# Substitutions in a minibinder against YflT

The target is the heat induced stress protein YflT from Microvirga.

Target sequence: MTKTVTSLFHSVRHAETAARRLEQAGIPKHEIDIWSEPINLAPLLEDGGVSRADAHAYAEGVMRGGSVIIVSCANDKVAEVVRILDDEGVLDLDEQQASWRSEGWEGPEAERPERESHGRFRIQTREDRPDDRPGDWTLHE

Starting binder sequence: SEAEAERAFDRLFKAYYRLFRAGREDPEEIYRRMERDAERFLRRFPSAYARQLAEFMVRFFREKLERRLAQ

Folding the sequences together gives this model.
Amino acid sequence: MTKTVTSLFHSVRHAETAARRLEQAGIPKHEIDIWSEPINLAPLLEDGGVSRADAHAYAEGVMRGGSVIIVSCANDKVAEVVRILDDEGVLDLDEQQASWRSEGWEGPEAERPERESHGRFRIQTREDRPDDRPGDWTLHE
Amino acid sequence: SEAEAERAFDRLFKAYYRLFRAGREDPEEIYRRMERDAERFLRRFPSAYARQLAEFMVRFFREKLERRLAQ
Repeated sequence: MTKTVTSLFHSVRHAETAARRLEQAGIPKHEIDIWSEPINLAPLLEDGGVSRADAHAYAEGVMRGGSVIIVSCANDKVAEVVRILDDEGVLDLDEQQASWRSEGWEGPEAERPERESHGRFRIQTREDRPDDRPGDWTLHE
Repeated sequence: SEAEAERAFDRLFKAYYRLFRAGREDPEEIYRRMERDAERFLRRFPSAYARQLAEFMVRFFREKLERRLAQ
């Protein structure tokens, strides 16, 4: 069972340092994505199961100069991945979101409070189905 | 319009992100197909905004390809 761990860092430099440690711990390079531009980030995160509110908050973090790291790993690696990310200074998205709203940011709000949110990570199950390939995405509109 | 370009780009980008993640096809072949679709996207939406979107996509997947090949 594959998990996806999403987290926000203050800068691309922090995210790159975290990525190097993840690689040293055995996470393949191609399972680690770093986003330093918010283009298409929120829709991608929503597609992976991140709530609309959180997805837009991550995109706002990147707009403000941060970087998002998306890590795919086996379930039994999640604790180690989270520990490494935490050691490298991952930001608390709930705290960041609250701060930005106090400054006037108007991103989407959660429809229900998350009871189990710990603020620093969003962890989703990635389903790897045999036919999960989208068809030829032609631009027929 | 920019809204139409964004919706089309969202579908195009997600399709290729899923293909790369799935790992079932040759990543170099996926990348070249992605480049051709980026050109098609620009012919459909010939604007500065659409060019920015397409350039981002090409940059993003080039980096992803390079990481896959560097293993």

Every structure and outcome here reflects a computed view of the interface, and none is a laboratory measurement.

## Trial 1: phenylalanine 56 to arginine

Phe56, in the binder's third helix, rests against the target's Trp35, Glu37 and Ile39. With arginine in its place, predicted binding is about the same, and the starting design remains the incumbent, the best design so far. Arg56 keeps only the Ile39 contact, while contacts along the first helix shift. Gains there, including a hydrogen bond from binder Asp10 to target Asn40, may offset the losses.

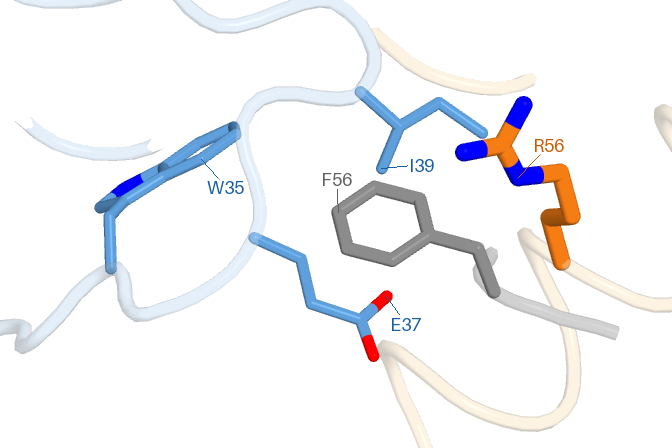
Phenylalanine 56 (gray) to arginine (orange), with the target's Trp35, Glu37 and Ile39 in blue. Each close-up shows one of several predicted models, with close polar atoms joined by dashes; a bond that most other predictions lack is treated as absent in the text.

## Trial 2: tyrosine 17 to leucine

Tyr17, in the binder's first helix, hydrogen bonds to target Asp33 and lies against both that residue and Leu44. Leucine makes predicted binding far weaker. The variant cannot be placed reliably on the target, plausibly because leucine offers neither the hydroxyl for Asp33 nor the reach of the ring.

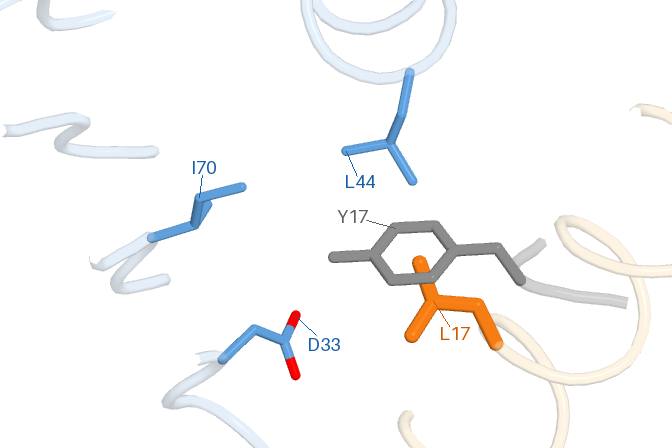
Tyrosine 17 to leucine, with target Asp33, Leu44 and Ile70.

## Trial 3: arginine 21 to alanine

Arg21 of the binder's first helix presses against target Arg126, bringing two positive charges together. Predicted binding is stronger with alanine, and this variant becomes the incumbent. Ala21 only grazes Arg126, and binder Arg44 eases away from target Glu141. Relief of charge repulsion is the likely benefit.

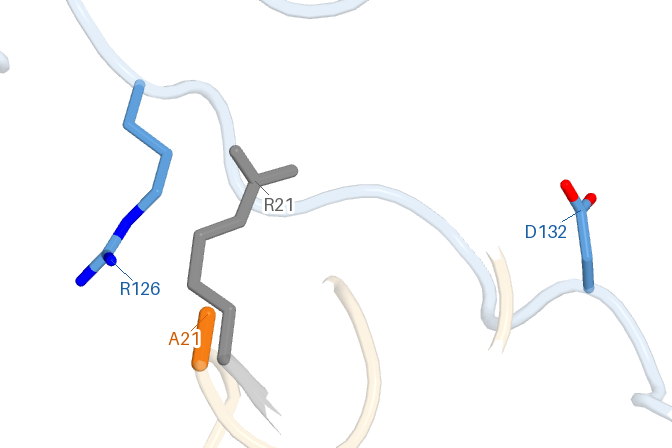
Arginine 21 to alanine, with target Arg126 and Asp132.

## Trial 4: arginine 11 to asparagine

In the incumbent's first helix, Arg11 lies along target Trp137 and His140 and hydrogen bonds to the Trp137 backbone. The substitution weakens predicted binding. Asn11 hardly reaches Trp137, and a salt bridge between binder Arg67 and target Asp33 also disappears. Asparagine is probably too short to engage this target loop.

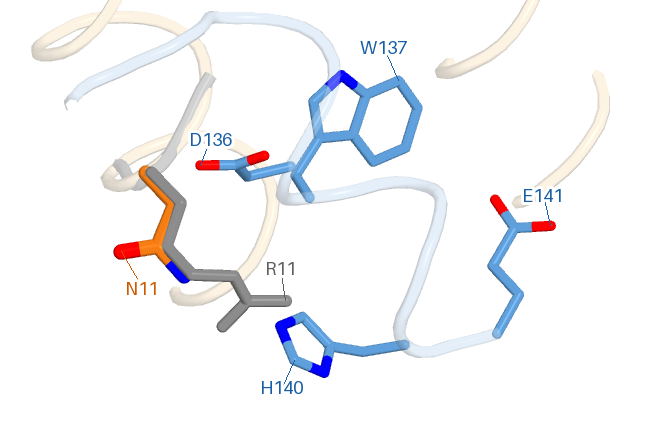
Arginine 11 to asparagine, with target Asp136, Trp137, His140 and Glu141.

## Trial 5: arginine 44 to tryptophan

Arg44, on the binder's second helix, makes only glancing contact with target Glu141. Tryptophan here gives far weaker predicted binding, with no dependable bound arrangement. So slight a contact does not explain the drop, though added bulk or lost charge may contribute.

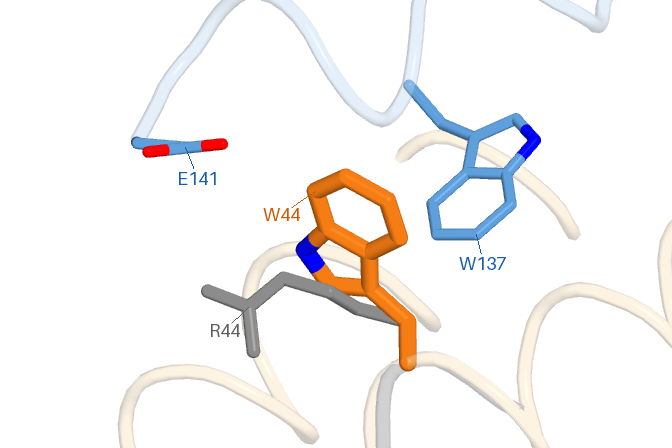
Arginine 44 to tryptophan, overlaid on the earlier design's pose, with target Trp137 and Glu141.

## Trial 6: aspartate 10 to arginine

From the binder's first helix, Asp10 brushes target Asn40 and Pro43. When it becomes arginine, predicted binding is much weaker and the binder's placement is uncertain. A long, positive side chain may fit poorly where a short, acidic one sits close to the target.

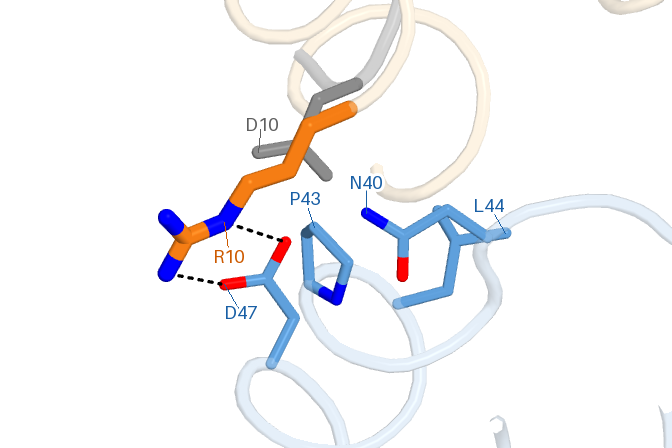
Aspartate 10 to arginine, with target Asn40, Pro43, Leu44 and Asp47.

## Trial 7: leucine 12 to phenylalanine

Leu12, in the binder's first helix, sits against target Trp137. The phenylalanine variant is predicted to bind more weakly. Phe12 still meets Trp137, so the contacts offer no clear cause; the rigid ring may simply fit less well than leucine.

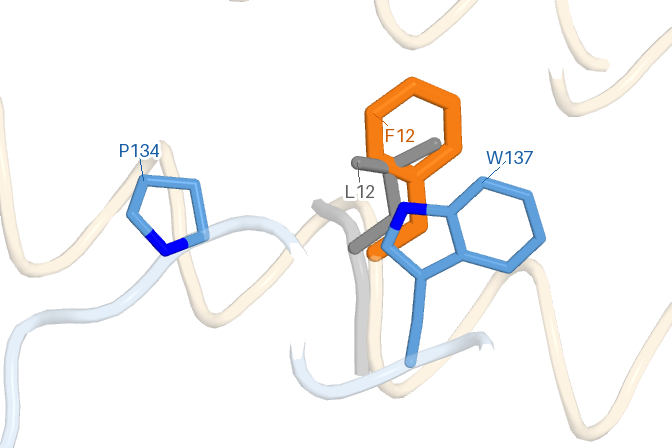
Leucine 12 to phenylalanine, with target Pro134 and Trp137.

## Trial 8: aspartate 37 to valine

Asp37 of the binder's second helix lightly touches the target loop at Pro134, Gly135 and Trp137. Predicted binding weakens with valine. Val37 makes no consistent target contact, and binder Arg11 loses its hydrogen bond to the Trp137 backbone. Aspartate may help organize nearby polar groups, and valine's branched shape is also generally less suited to helices.

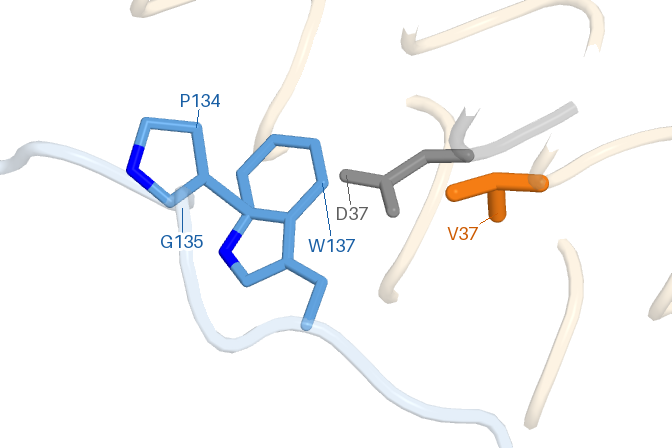
Aspartate 37 to valine, with target Pro134, Gly135 and Trp137.

## Trial 9: lysine 64 to histidine

On the binder's third helix, Lys64 forms a salt bridge with target Asp33 and a hydrogen bond to the backbone of target His30. Histidine leaves predicted binding far weaker, and no well-defined complex emerges. Being shorter and mostly uncharged, it probably cannot reproduce this pair of interactions.

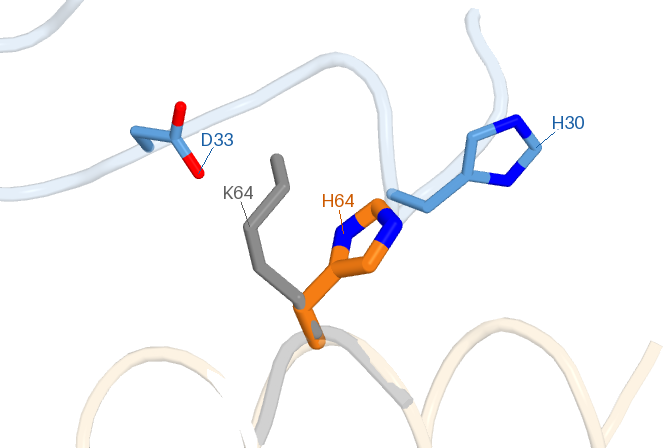
Lysine 64 to histidine, overlaid on the earlier design's pose, with target His30 and Asp33.

## Trial 10: phenylalanine 9 to leucine

Phe9, in the binder's first helix, leans on target Asn40. Predicted binding is much weaker after the change to leucine, and the binder has no settled position. Leucine may lose the ring's contact without offering Asn40 a polar partner in exchange, although that hardly accounts for so large an effect.

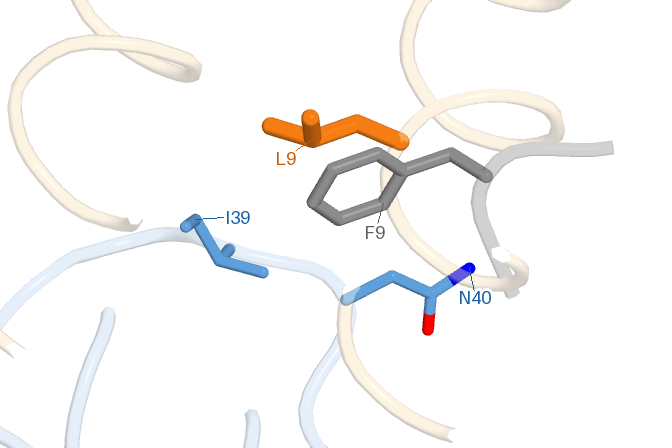
Phenylalanine 9 to leucine, with target Ile39 and Asn40.

## Trial 11: leucine 12 to glutamate

This substitution puts a negative charge where binder Leu12 meets target Trp137. The result is weaker predicted binding, without a trustworthy model of the complex. Together with the phenylalanine trial, this suggests that Trp137 is best matched by a nonpolar side chain of moderate size.

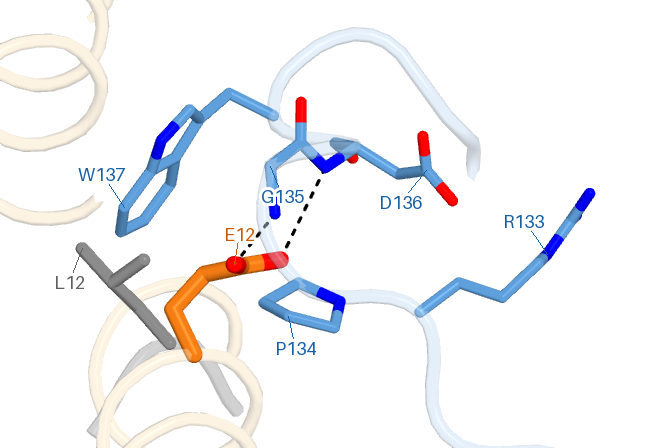
Leucine 12 to glutamate, with the target stretch from Arg133 to Trp137.

## Trial 12: lysine 14 to isoleucine

Lys14, in the binder's first helix, lies against target Asp47 without forming a salt bridge. Isoleucine makes predicted binding far stronger and joins Ala21 in the new incumbent. Ile14 covers Pro43, Leu44 and Asp47 on a target helix. Burying the nonpolar proline and leucine likely outweighs the accompanying loss of binder Arg11's hydrogen bond to the target's Trp137 backbone.

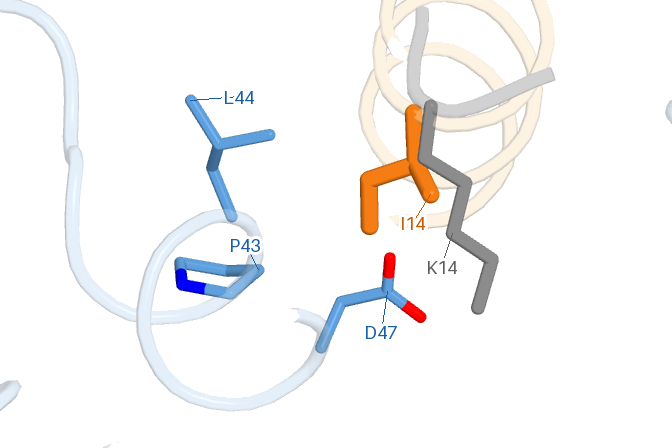
Lysine 14 to isoleucine, with target Pro43, Leu44 and Asp47.

## Trial 13: phenylalanine 60 to methionine

In the incumbent's third helix, Phe60 contacts target Asp33. With methionine, predicted binding is far weaker. Met60 meets target Trp35 instead, and binder Phe9 and Phe13 gain contact with target Asn40. Meanwhile, binder Gln52 leaves target Ile39, and binder Lys64 loses its hydrogen bond to target His30. A flexible chain may seat this helix less firmly than the phenyl ring does.

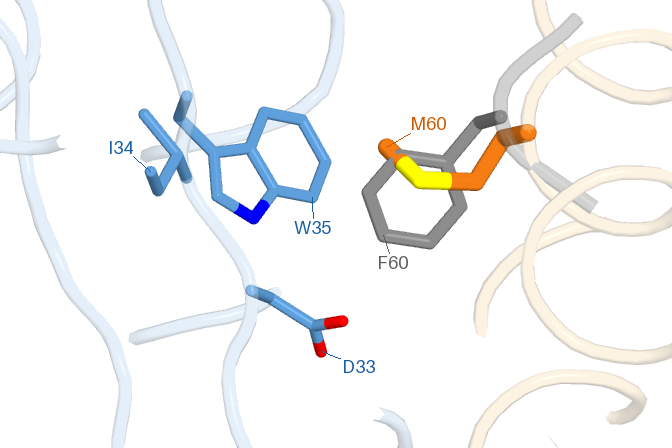
Phenylalanine 60 to methionine, with target Asp33, Ile34 and Trp35.

## Trial 14: arginine 18 to tyrosine

Arg18 of the binder's first helix forms salt bridges with target Asp47 and Asp132, while also touching the target's positively charged Arg129. The tyrosine variant has much weaker predicted binding. Tyr18 rests on target Arg126 and Arg129, both salt bridges are gone, and the third helix loses contacts with target Ile39. Pairing with the two aspartates appears to be worth more than escaping one like charge.

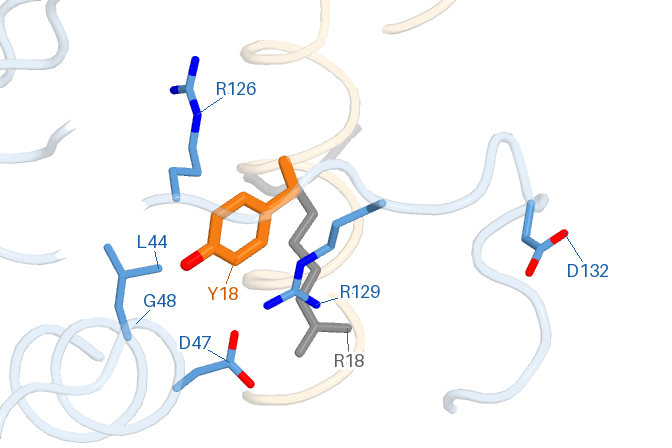
Arginine 18 to tyrosine, with target residues including Asp47, Arg126, Arg129 and Asp132.

## Trial 15: alanine 21 to tyrosine

Binder Ala21 is just within reach of target Arg126. Predicted binding is essentially unchanged by tyrosine, so the incumbent keeps alanine. Tyr21 lies against target Thr2 and Arg126, but among other shifts, binder Arg67 loses its salt bridge with target Asp33. The similar showing of two very different neutral residues suggests that avoiding positive charge matters more here than size.

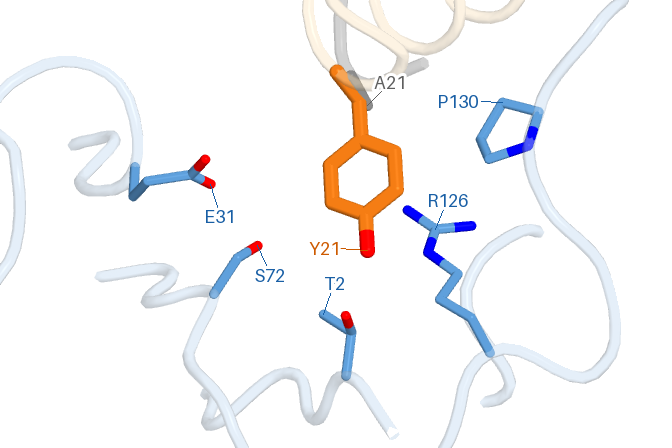
Alanine 21 to tyrosine, with target Thr2, Glu31, Ser72, Arg126 and Pro130.

## Trial 16: lysine 64 to isoleucine

Isoleucine replaces the binder lysine that links the target's Asp33 side chain and His30 backbone. Predicted binding becomes far weaker, and the docking is left unresolved. As with histidine, the likely cause is the loss of a long, positively charged hydrogen bond donor.

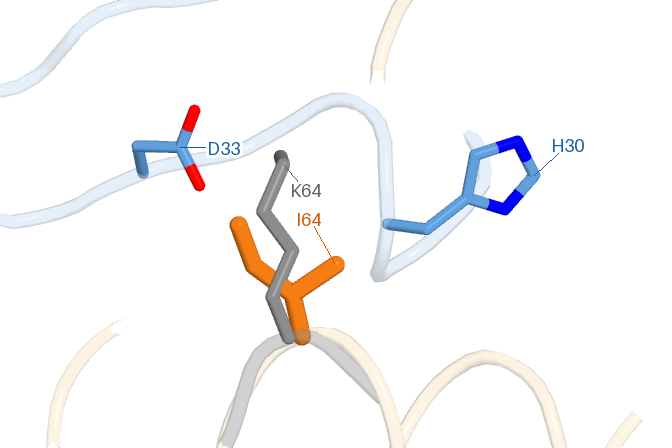
Lysine 64 to isoleucine, overlaid on the earlier design's pose, with target His30 and Asp33.

## Trial 17: aspartate 37 to methionine

Binder Asp37 still skims target Pro134, Gly135 and Trp137. Methionine weakens predicted binding sharply. Met37 reaches target Gly135 and Leu139, but the binder's Phe41, Phe13 and Gln52 lose contact with the target's Trp137, Leu44 and Ile39, respectively. Both nonpolar replacements fare worse than aspartate, which points to a preference for a small polar or acidic residue beside this loop.

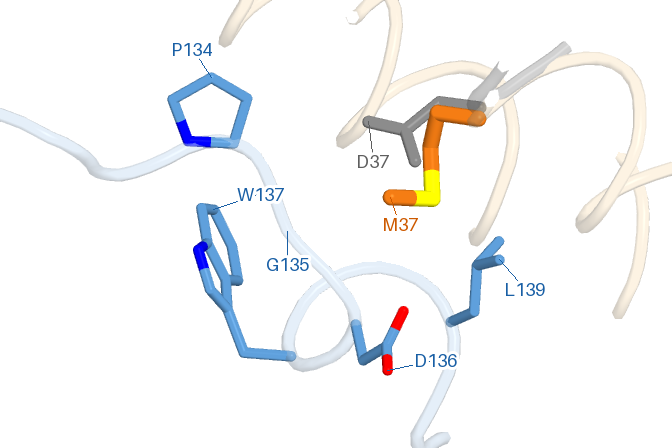
Aspartate 37 to methionine, with target Pro134, Gly135, Asp136, Trp137 and Leu139.

## Trial 18: phenylalanine 60 to tyrosine

This substitution adds a hydroxyl to binder Phe60, whose ring rests against target Asp33. Far weaker predicted binding follows. Tyr60 hydrogen bonds to Asp33 and touches target Trp35, yet binder Arg18, Leu19 and Gln52 lose packing against target Asp132, Pro134 and Ile39, respectively. Making room for the hydroxyl may shift the binder at a cost greater than the new bond repays.

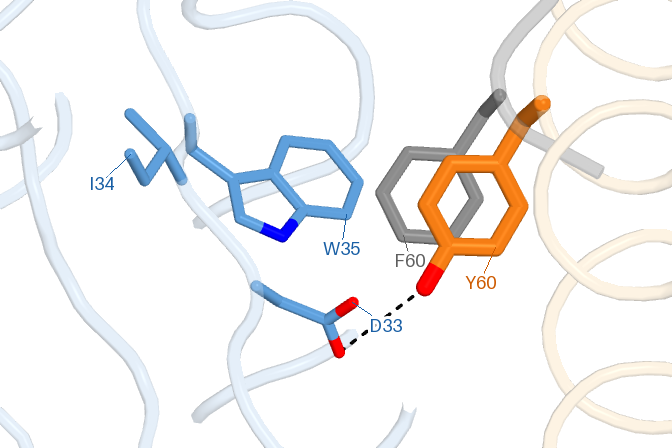
Phenylalanine 60 to tyrosine, with target Asp33, Ile34 and Trp35.

## Trial 19: phenylalanine 9 to asparagine

In the current incumbent, Phe9 makes only marginal contact with target Ile39. Predicted binding is stronger with asparagine, and the substitution is kept. Asn9 hydrogen bonds to target Asn40, which also gains a hydrogen bond from binder Asp10 and contact with binder Phe13. This polar pairing, unavailable to leucine, seems to outweigh the departure of binder Gln52 and Leu53 from Ile39.

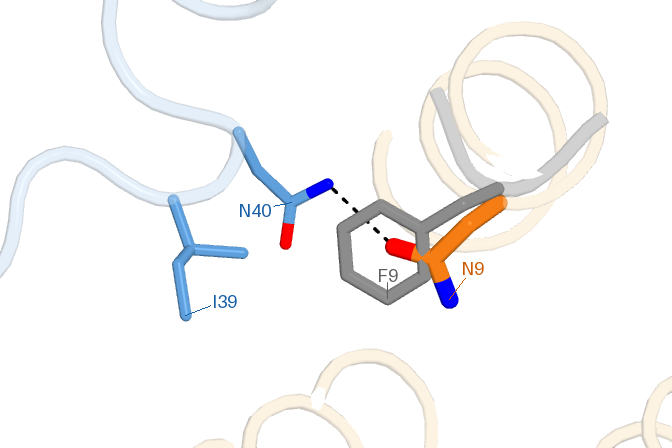
Phenylalanine 9 to asparagine, with target Ile39 and Asn40.

## The resulting design

The best design overall combines arginine 21 to alanine, lysine 14 to isoleucine and phenylalanine 9 to asparagine, all in the first helix. Its predicted binding is far stronger than that of the starting design, and its interface is modelled with confidence.

Final binder sequence: SEAEAERANDRLFIAYYRLFAAGREDPEEIYRRMERDAERFLRRFPSAYARQLAEFMVRFFREKLERRLAQ

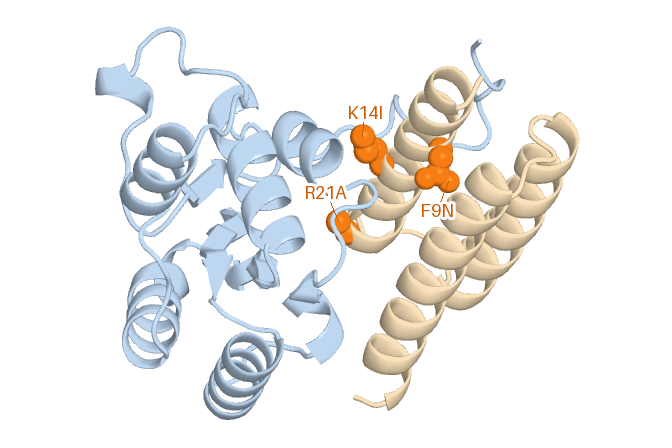
The whole final complex, with the target pale blue, the binder pale orange and the side chains that differ from the start as orange spheres.

## What the predictions favor against YflT

Along the binder's first helix, the predictions favor a hydrogen bonding side chain at position 9 for target Asn40, and a branched nonpolar one at 14 for target Pro43 and Leu44. They also favor keeping leucine at 12 against target Trp137, tyrosine at 17 for target Asp33, and arginine at 18 between target Asp47 and Asp132. Position 21, facing target Arg126, does best uncharged, whether small or aromatic.

On the third helix, the preferred residues around target Asp33 are lysine at 64 and phenylalanine at 60. Every replacement tried at either position makes predicted binding far weaker, even one that adds a hydrogen bond. Position 56 is more tolerant, at least of arginine.

The predictions argue against reversing the charge at binder position 10, shortening Arg11 to asparagine, making position 37 nonpolar or placing tryptophan at 44. Several of these residues scarcely touch the target, so light contact is a poor sign that a position is free to change. A new local contact is best judged alongside what the rest of the modelled interface gives up.